The target was a HicB-like antitoxin domain-containing protein from Desulfobacteria, used with this sequence: MQRNADDYAALPYRVEITAIAQEEGGGYLARLPQFGRLGILGDGETPEEALRELEAAKRERFAEYLAEERAIPEPET

The starting binder was a nanobody of 119 residues: QVQLVESGGGLVQAGGSLRLSCAASGYLSLVYPMGWYRQAPGKERELVAGIYLEDGVTYYADSVKGRFTISRDNAKNTVYLQMNSLKPEDTAVYYCAAKVVGGRGKAYWGQGTQVTVSS

Backbone model:
């Protein structure tokens, strides 16, 4: 059974949350570092908002990977 | 602090081709995807195509899939939209957009370039 985008989004990829410098707009950036510096990410005024945006971004981005038949790596341990 | 300059628009007959360019300058380290939108008179601005700069994944509106191709030249900080098999309904002002981290969906927009497809 092949995974769909929601299945991939549920996998335990590591998440990093960092503050965005005020001179760069402020707020918080949540991202999946395994996918590069600015690969799969969400941002918001609070860490919680950034995480919500990241969760939405994961589903969208994984759906786009699958539509282009691009491989999605397993979470690194 | 990001400036986007479109070029390549013009008048073309149906079935023809055009290539749009968007050169980005300014503070680019937080630019995340770039893309093209279009707006015909009296209509809402709509997505045409986009490209994620980190991994090169592209996405297209259904109405242009198979006819338009977005690409990027990383060395020139430029994205391109190759438009083939143009139809009169493709007539619009085409805008380049760059979304940046830290703007809560904030996008920088170019001035727009007119594309007119005559039958």
């Amino acid at each position: 059974m092949q995974r769909n985008a929601d299945d991939y989004a549920a996998l335990p990829y590591r998440v990093e949350i960092t503050a965005i410098a005020q001179e760069e707009g402020g707020g918080y950036l949540a991202r999946l570092p395994q996918f590069g510096r600015l690969g799969i990410l969400g941002d918001g005024e609070t860490p919680e908002e950034a995480l919500r945006e990241l969760e939405a971004a994961k589903r969208e981005r994984f759906a786009e990977y699958l539509a282009e038949e691009r491989a999605i790596p397993e979470p690194e341990t | 602090q990001v400036q986007l300059v479109e070029s390549g628009g013009g008048l073309v007959q149906a079935g023809g081709s055009l290539r749009l360019s968007c050169a980005a300058s300014g503070y680019l380290s937080l630019v995340y995807p770039m893309g093209w939108y279009r707006q015909a008179p009296g209509k809402e601005r709509e997505l045409v195509a986009g490209i994620y700069l980190e991994d090169g994944v592209t996405y297209y509106a259904d109405s242009v899939k198979g006819r338009f191709t977005i690409s990027r030249d990383n060395a020139k900080n430029t994205v391109y939209l190759q438009m083939n098999s143009l139809k009169p309904e493709d007539t619009a002002v085409y805008y380049c957009a760059a979304k940046v981290v830290g703007g809560r969906g904030k996008a920088y927009w170019g001035q727009g370039t007119q594309v007119t497809v005559s039958s």

The site was rich in acidic residues, including helical E64 and E68, strand residue D43, and loop residues E24 and E45. The target also offered basic R37, R61 and R70, and nonpolar surface at I20, L29, L41 and Y65. The binder's second binding loop, CDR2, lay mainly against the helical part, while CDR1 and CDR3 met the loops and strands. Numbering runs sequentially along each chain, without an antibody scheme.

Binding was never measured; all structures and outcomes were computed. Each trial edited the baseline, the best binder up to that point.

Trial 1 changed D to Q at position 55, and predicted affinity decreased sharply. The aspartate had formed a salt bridge with target R61 and a hydrogen bond with target Y65. The variant could not be placed reliably, perhaps because the longer, neutral glutamine could not replace that charge pair.

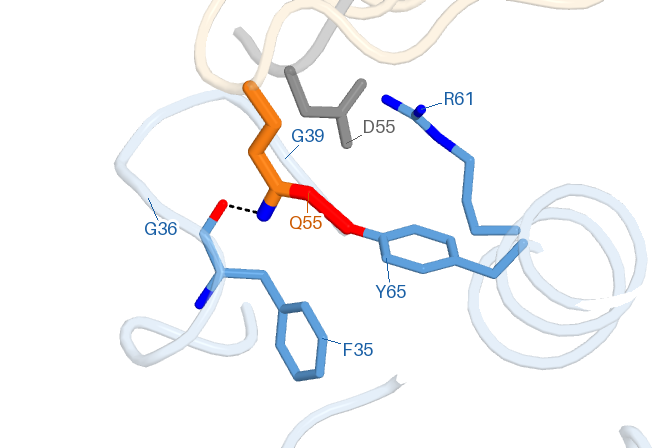
D (gray) to Q (orange) at position 55, with target residues in blue, including R61 and Y65. Here and below, any dashes link polar atoms that lie close in one sampled model; the description keeps to bonds found in a majority of the models.

In trial 2, V to R at position 57 was predicted to destabilize the complex greatly. Valine had rested against target Y65 and R70, whereas arginine left the binding mode uncertain. A long cation probably suited this spot beside another arginine poorly.

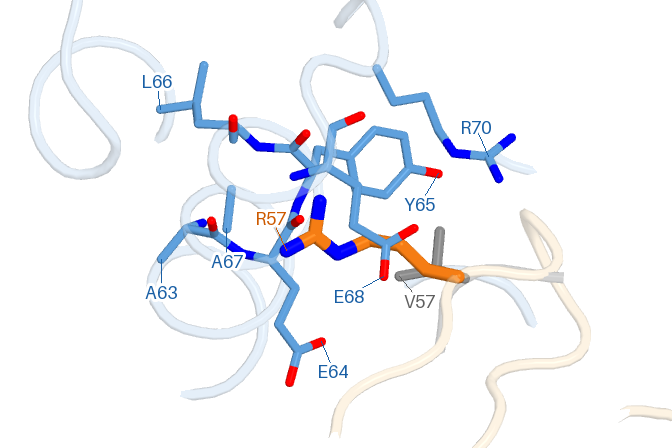
V to R at position 57, overlaid on the earlier pose, with target E64, Y65, E68 and R70.

Trial 3, G to R at position 103, was about level by the score and was not kept. Both residues only grazed target D43. Binder Y32 gained a hydrogen bond to the backbone of target G39, while binder R104 lost its backbone bond to D43, changes that may have offset each other.

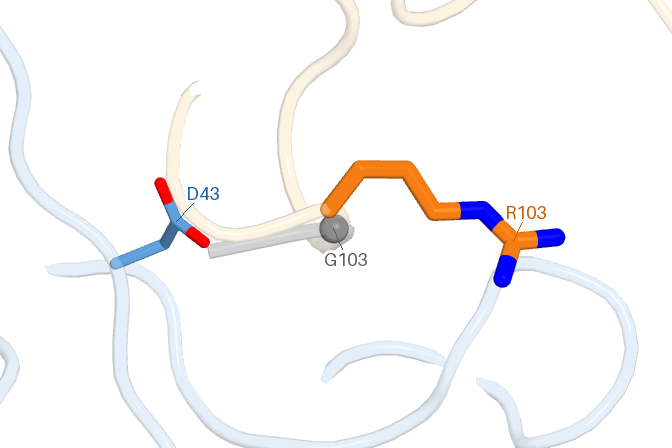
G to R at position 103, with target D43.

Trial 4 changed V to D at position 57 and gave a predicted loss. No dependable arrangement replaced the valine's packing against target Y65 and R70. Since charges of both signs had fared poorly, the position appeared to prefer a nonpolar side chain.

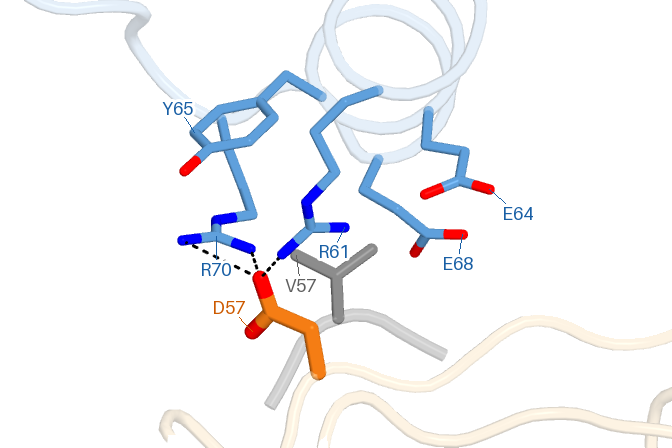
V to D at position 57, with target E64, Y65, E68 and R70.

Trial 5 combined Y to I at position 32, Y to K at position 59 and G to P at position 102, and was far inferior by the score. The tyrosines had lain against target L41 and E64, respectively, and the glycine backbone had hydrogen-bonded to target D43. The variant had no reliable placement. Lost aromatic surface or proline's constrained backbone might have been responsible, but the effects were inseparable.

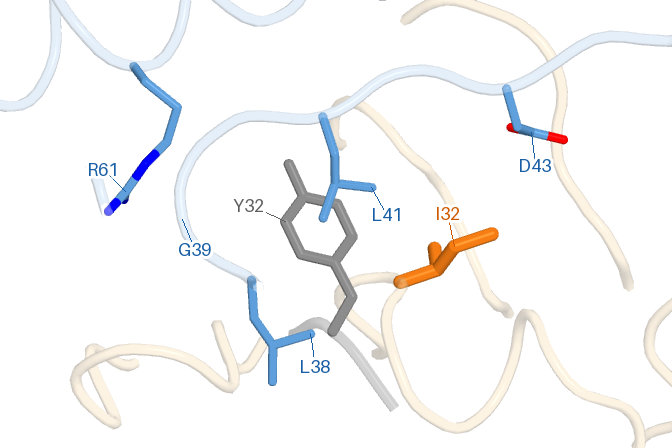
Y to I at position 32, with target L38, G39 and L41.

In trial 6, Y to N at position 32 was predicted to weaken binding greatly. The binder's position on the target became uncertain, suggesting that a small polar amide could not stand in for the ring that had covered target L41.

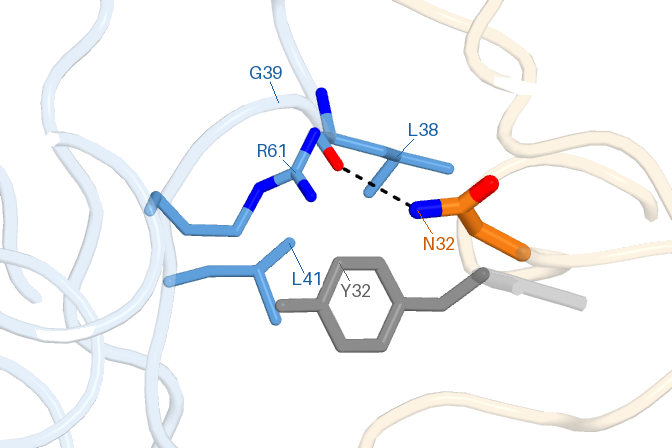
Y to N at position 32, with target L38, G39 and L41.

Trial 7 changed V to I at position 57, and predicted affinity increased. Isoleucine preserved the packing against target Y65 and R70 and also reached target E68. Its extra carbon probably filled the space more fully without adding charge. This variant became the baseline.

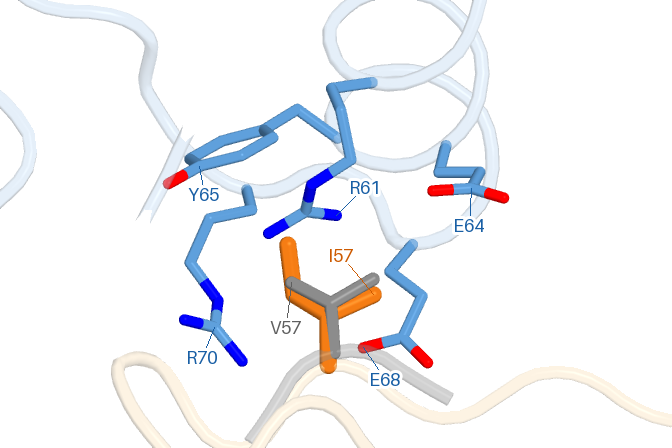
V to I at position 57, with target Y65, E68 and R70.

Trial 8 joined S to A at position 29, I to V at position 57 and G to R at position 103, for a large predicted loss. The binder adopted a different pose, with its R103 lying against target E60 and making a backbone hydrogen bond to it. Position 29 lost its backbone bond to target R37, and position 57 had no lasting partner. No single edit could be blamed for the shift.

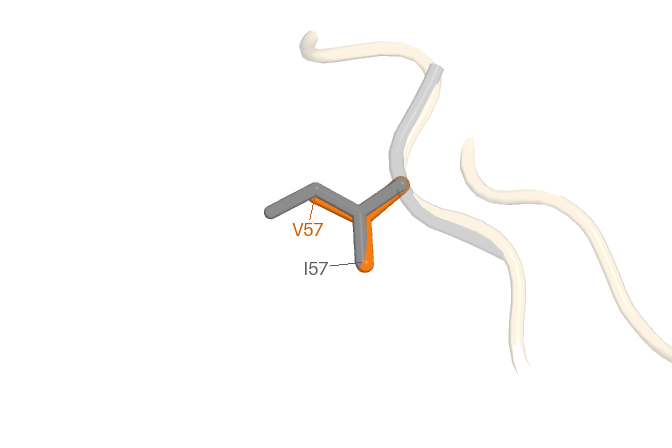
I to V at position 57, with the old binder overlaid on the new pose and no target residue near enough to draw.

In trial 9, T to R at position 58 was predicted to stabilize the complex. Threonine had hydrogen-bonded to target E68; arginine instead lay against it and formed a salt bridge, so complementary charge plausibly explained the gain. Binder I57 and Y59 also picked up packing against target E64, although I57 gave up its packing with E68. The edit was carried forward.

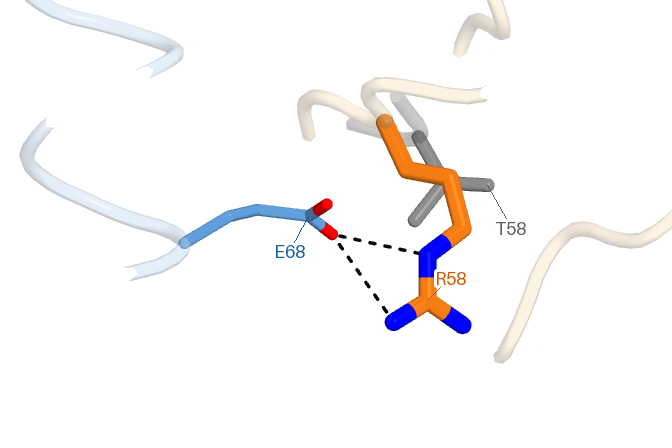
T to R at position 58, with target E68.

Trial 10, L to Y at position 30, was inferior by the score. Either side chain rested against target E24. Binder R58 gained a backbone hydrogen bond to target E68, but binder E54, Y59 and R104 lost contacts with target L38, E64 and G44, respectively. The bulkier ring may have nudged the wider interface.

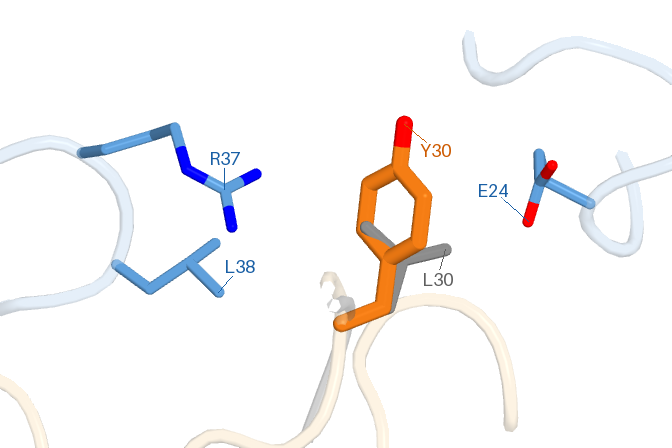
L to Y at position 30, with target E24, R37 and L38.

Trial 11 changed Y to E at position 27, S to W at position 29 and V to I at position 100, and predicted affinity decreased steeply. The hydrogen bonds from position 27 to target E24 and from the backbone at 29 to target R37 disappeared. Isoleucine gained packing along target L41 to D43, but binder R58 and V101 lost theirs with target E68 and I20. Repulsion between glutamates and the bulk of tryptophan were possible causes, neither tested alone.

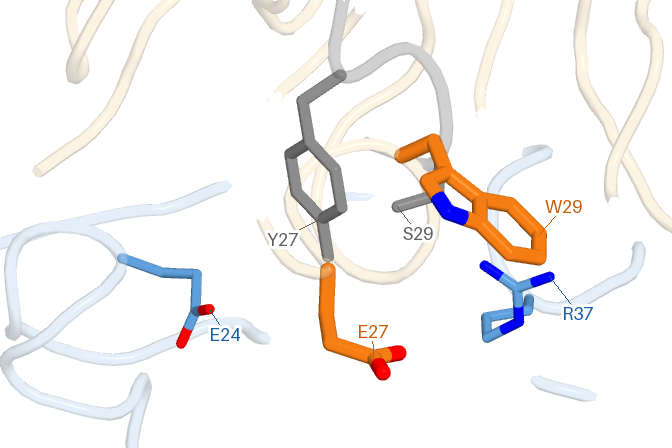
S to W at position 29 and Y to E at position 27, with target E24 and R37.

In trial 12, S to D at position 29 left predicted affinity essentially unchanged. Aspartate retained the backbone hydrogen bond to target R37 and added a salt bridge with it. The cost of stripping water from the charges may have cancelled their attraction, and the baseline kept its serine.

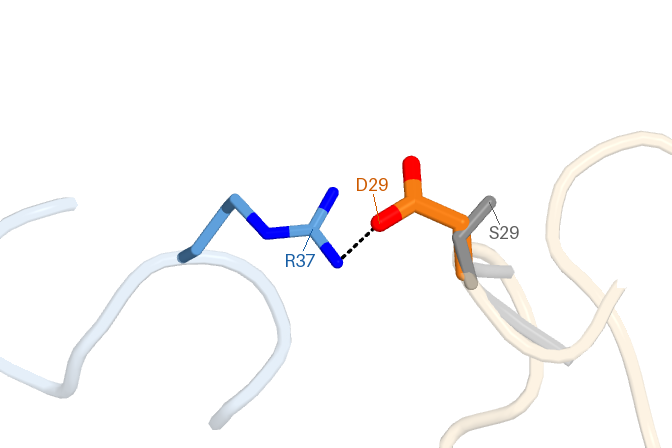
S to D at position 29, with target R37.

Trial 13, G to Y at position 56, was predicted to destabilize the complex severely. Neither residue did more than brush target E68 and R70, so local contacts did not explain the result. Binder E54 lost a hydrogen bond to the backbone of target L38, and binder R104 lost packing against target G44. The loop may have needed glycine's conformational freedom.

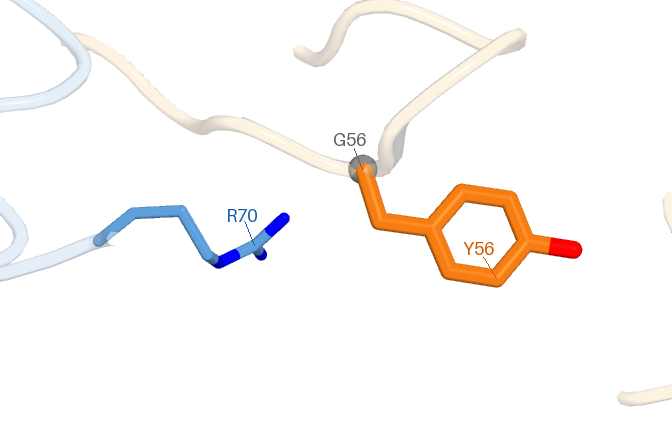
G to Y at position 56, with target R70.

Trial 14 combined S to D at position 29, I to V at position 57 and V to R at position 100, and was superior by the score. Aspartate again paired with target R37, and valine kept isoleucine's packing against target E64, Y65 and R70. Whereas binder V100 had scarcely reached target D43, R100 formed a salt bridge with target E24 and a hydrogen bond to its backbone. Binder Y27, E54 and R58 also gained contacts, while V101 lost one. Better charge pairing was a plausible explanation, but no edit was isolated as the cause. All three entered the baseline.

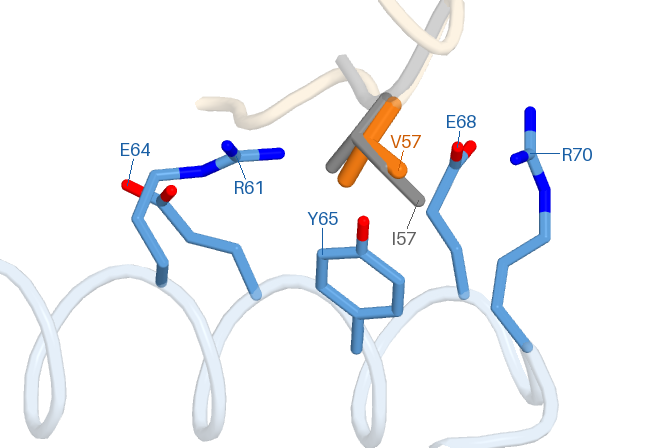
I to V at position 57, with target E64, Y65 and R70.

In trial 15, V to K at position 57 brought a large predicted loss. Valine's packing against target E64, Y65 and R70 gave way to an uncertain binding mode. Lysine thus followed arginine and aspartate, supporting the inference that this position tolerated charge poorly.

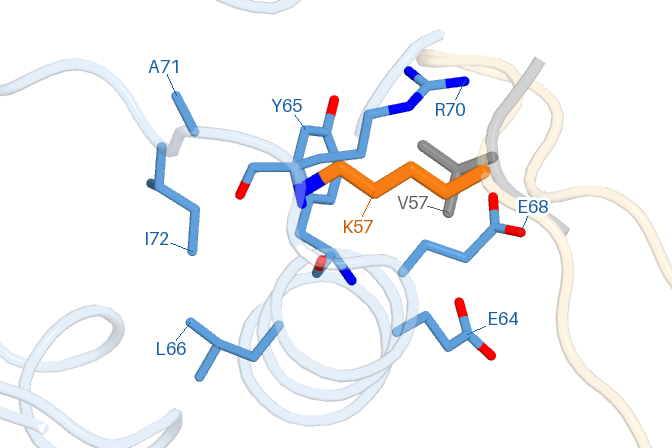
V to K at position 57, overlaid on the earlier pose, with target E64, Y65, E68 and R70.

Trial 16 changed D to G at position 55, R to G at position 58 and Y to F at position 59, and was predicted to weaken binding greatly. The glycines removed the side chains that had formed salt bridges with target R61 and E68, while phenylalanine retained the ring that had met target E64. No trustworthy pose emerged. Lost charges and a looser CDR2 could both have contributed, though the edits were not separated.

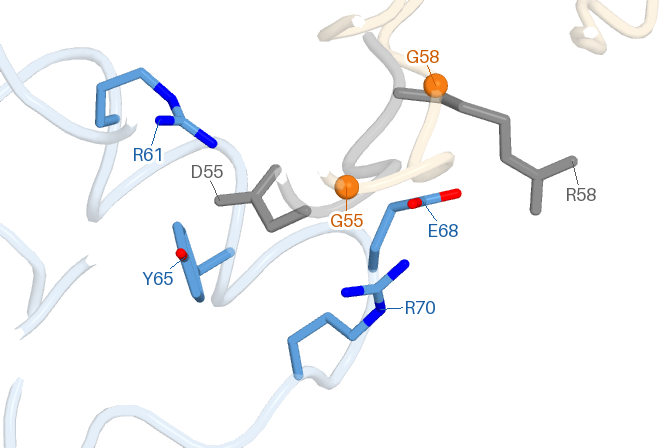
D to G at position 55 and R to G at position 58, overlaid on the earlier pose, with target R61, Y65, E68 and R70.

Trial 17 joined R to L at position 58, G to V at position 103 and R to N at position 104, and was far inferior by the score. Leucine hardly met target E68, the former salt bridge partner. Valine lay against target G25 and G26 but lacked glycine's backbone bond to target D43. Asparagine sustained none of arginine's contacts, including a salt bridge with target E45. Removing two cations from an acidic site probably hurt, although each edit's share was unknown.

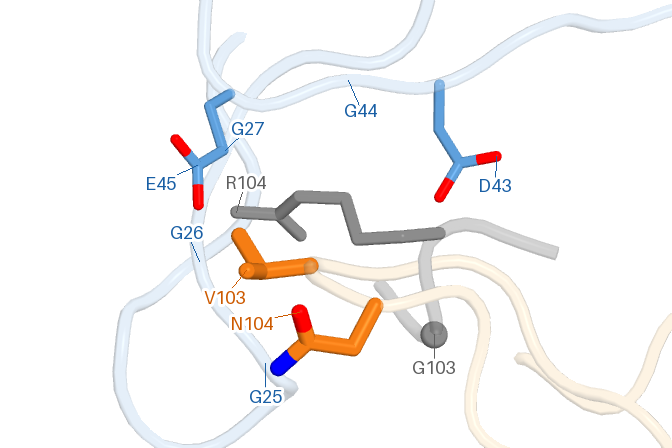
R to N at position 104 and G to V at position 103, with target G25, G26, D43 and E45.

The best design came from trial 14 and was far superior to the start by the score. Its net edits were S to D at position 29, T to R at position 58 and V to R at position 100, giving this sequence: QVQLVESGGGLVQAGGSLRLSCAASGYLDLVYPMGWYRQAPGKERELVAGIYLEDGVRYYADSVKGRFTISRDNAKNTVYLQMNSLKPEDTAVYYCAAKRVGGRGKAYWGQGTQVTVSS

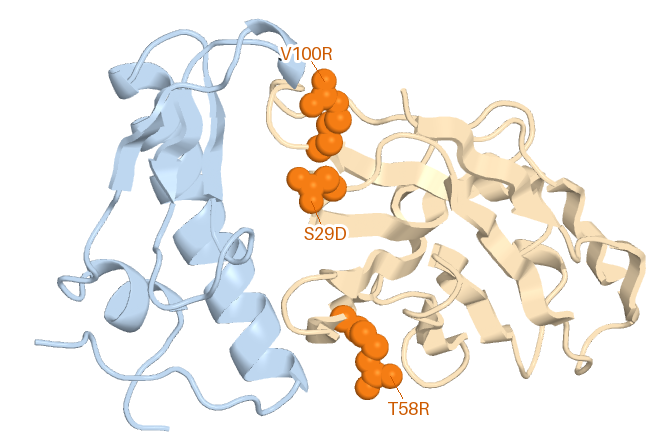
The final complex, with the target pale blue, the binder pale orange and side chains that differ from the start as orange spheres.

Overall, the predictions favored a binder that matched the target's charges locally. In CDR2, this meant aspartate at 55 for target R61 and arginine at 58 for target E68, with glycine at 56 and nonpolar valine or isoleucine at 57 between them. Binder Y52 and Y59 supplied rings against target E64, and binder E54 bonded to the target's loop backbone. In CDR1, the favored design had tyrosine at 27 and leucine at 30 against target E24, tyrosine at 32 against target L38 and L41, and aspartate at 29 beside target R37, where serine had served about equally. In CDR3, arginines at 100 and 104 paired with target E24 and E45, valine at 101 covered target I20 and L29, and glycines at 102 and 103 offered backbone to target D43, although these roles rested mainly on modelled contacts and combined edits. The predictions argued against charge at 57, tyrosine at 30 or 56, and loss of the acid at 55 or the ring at 32.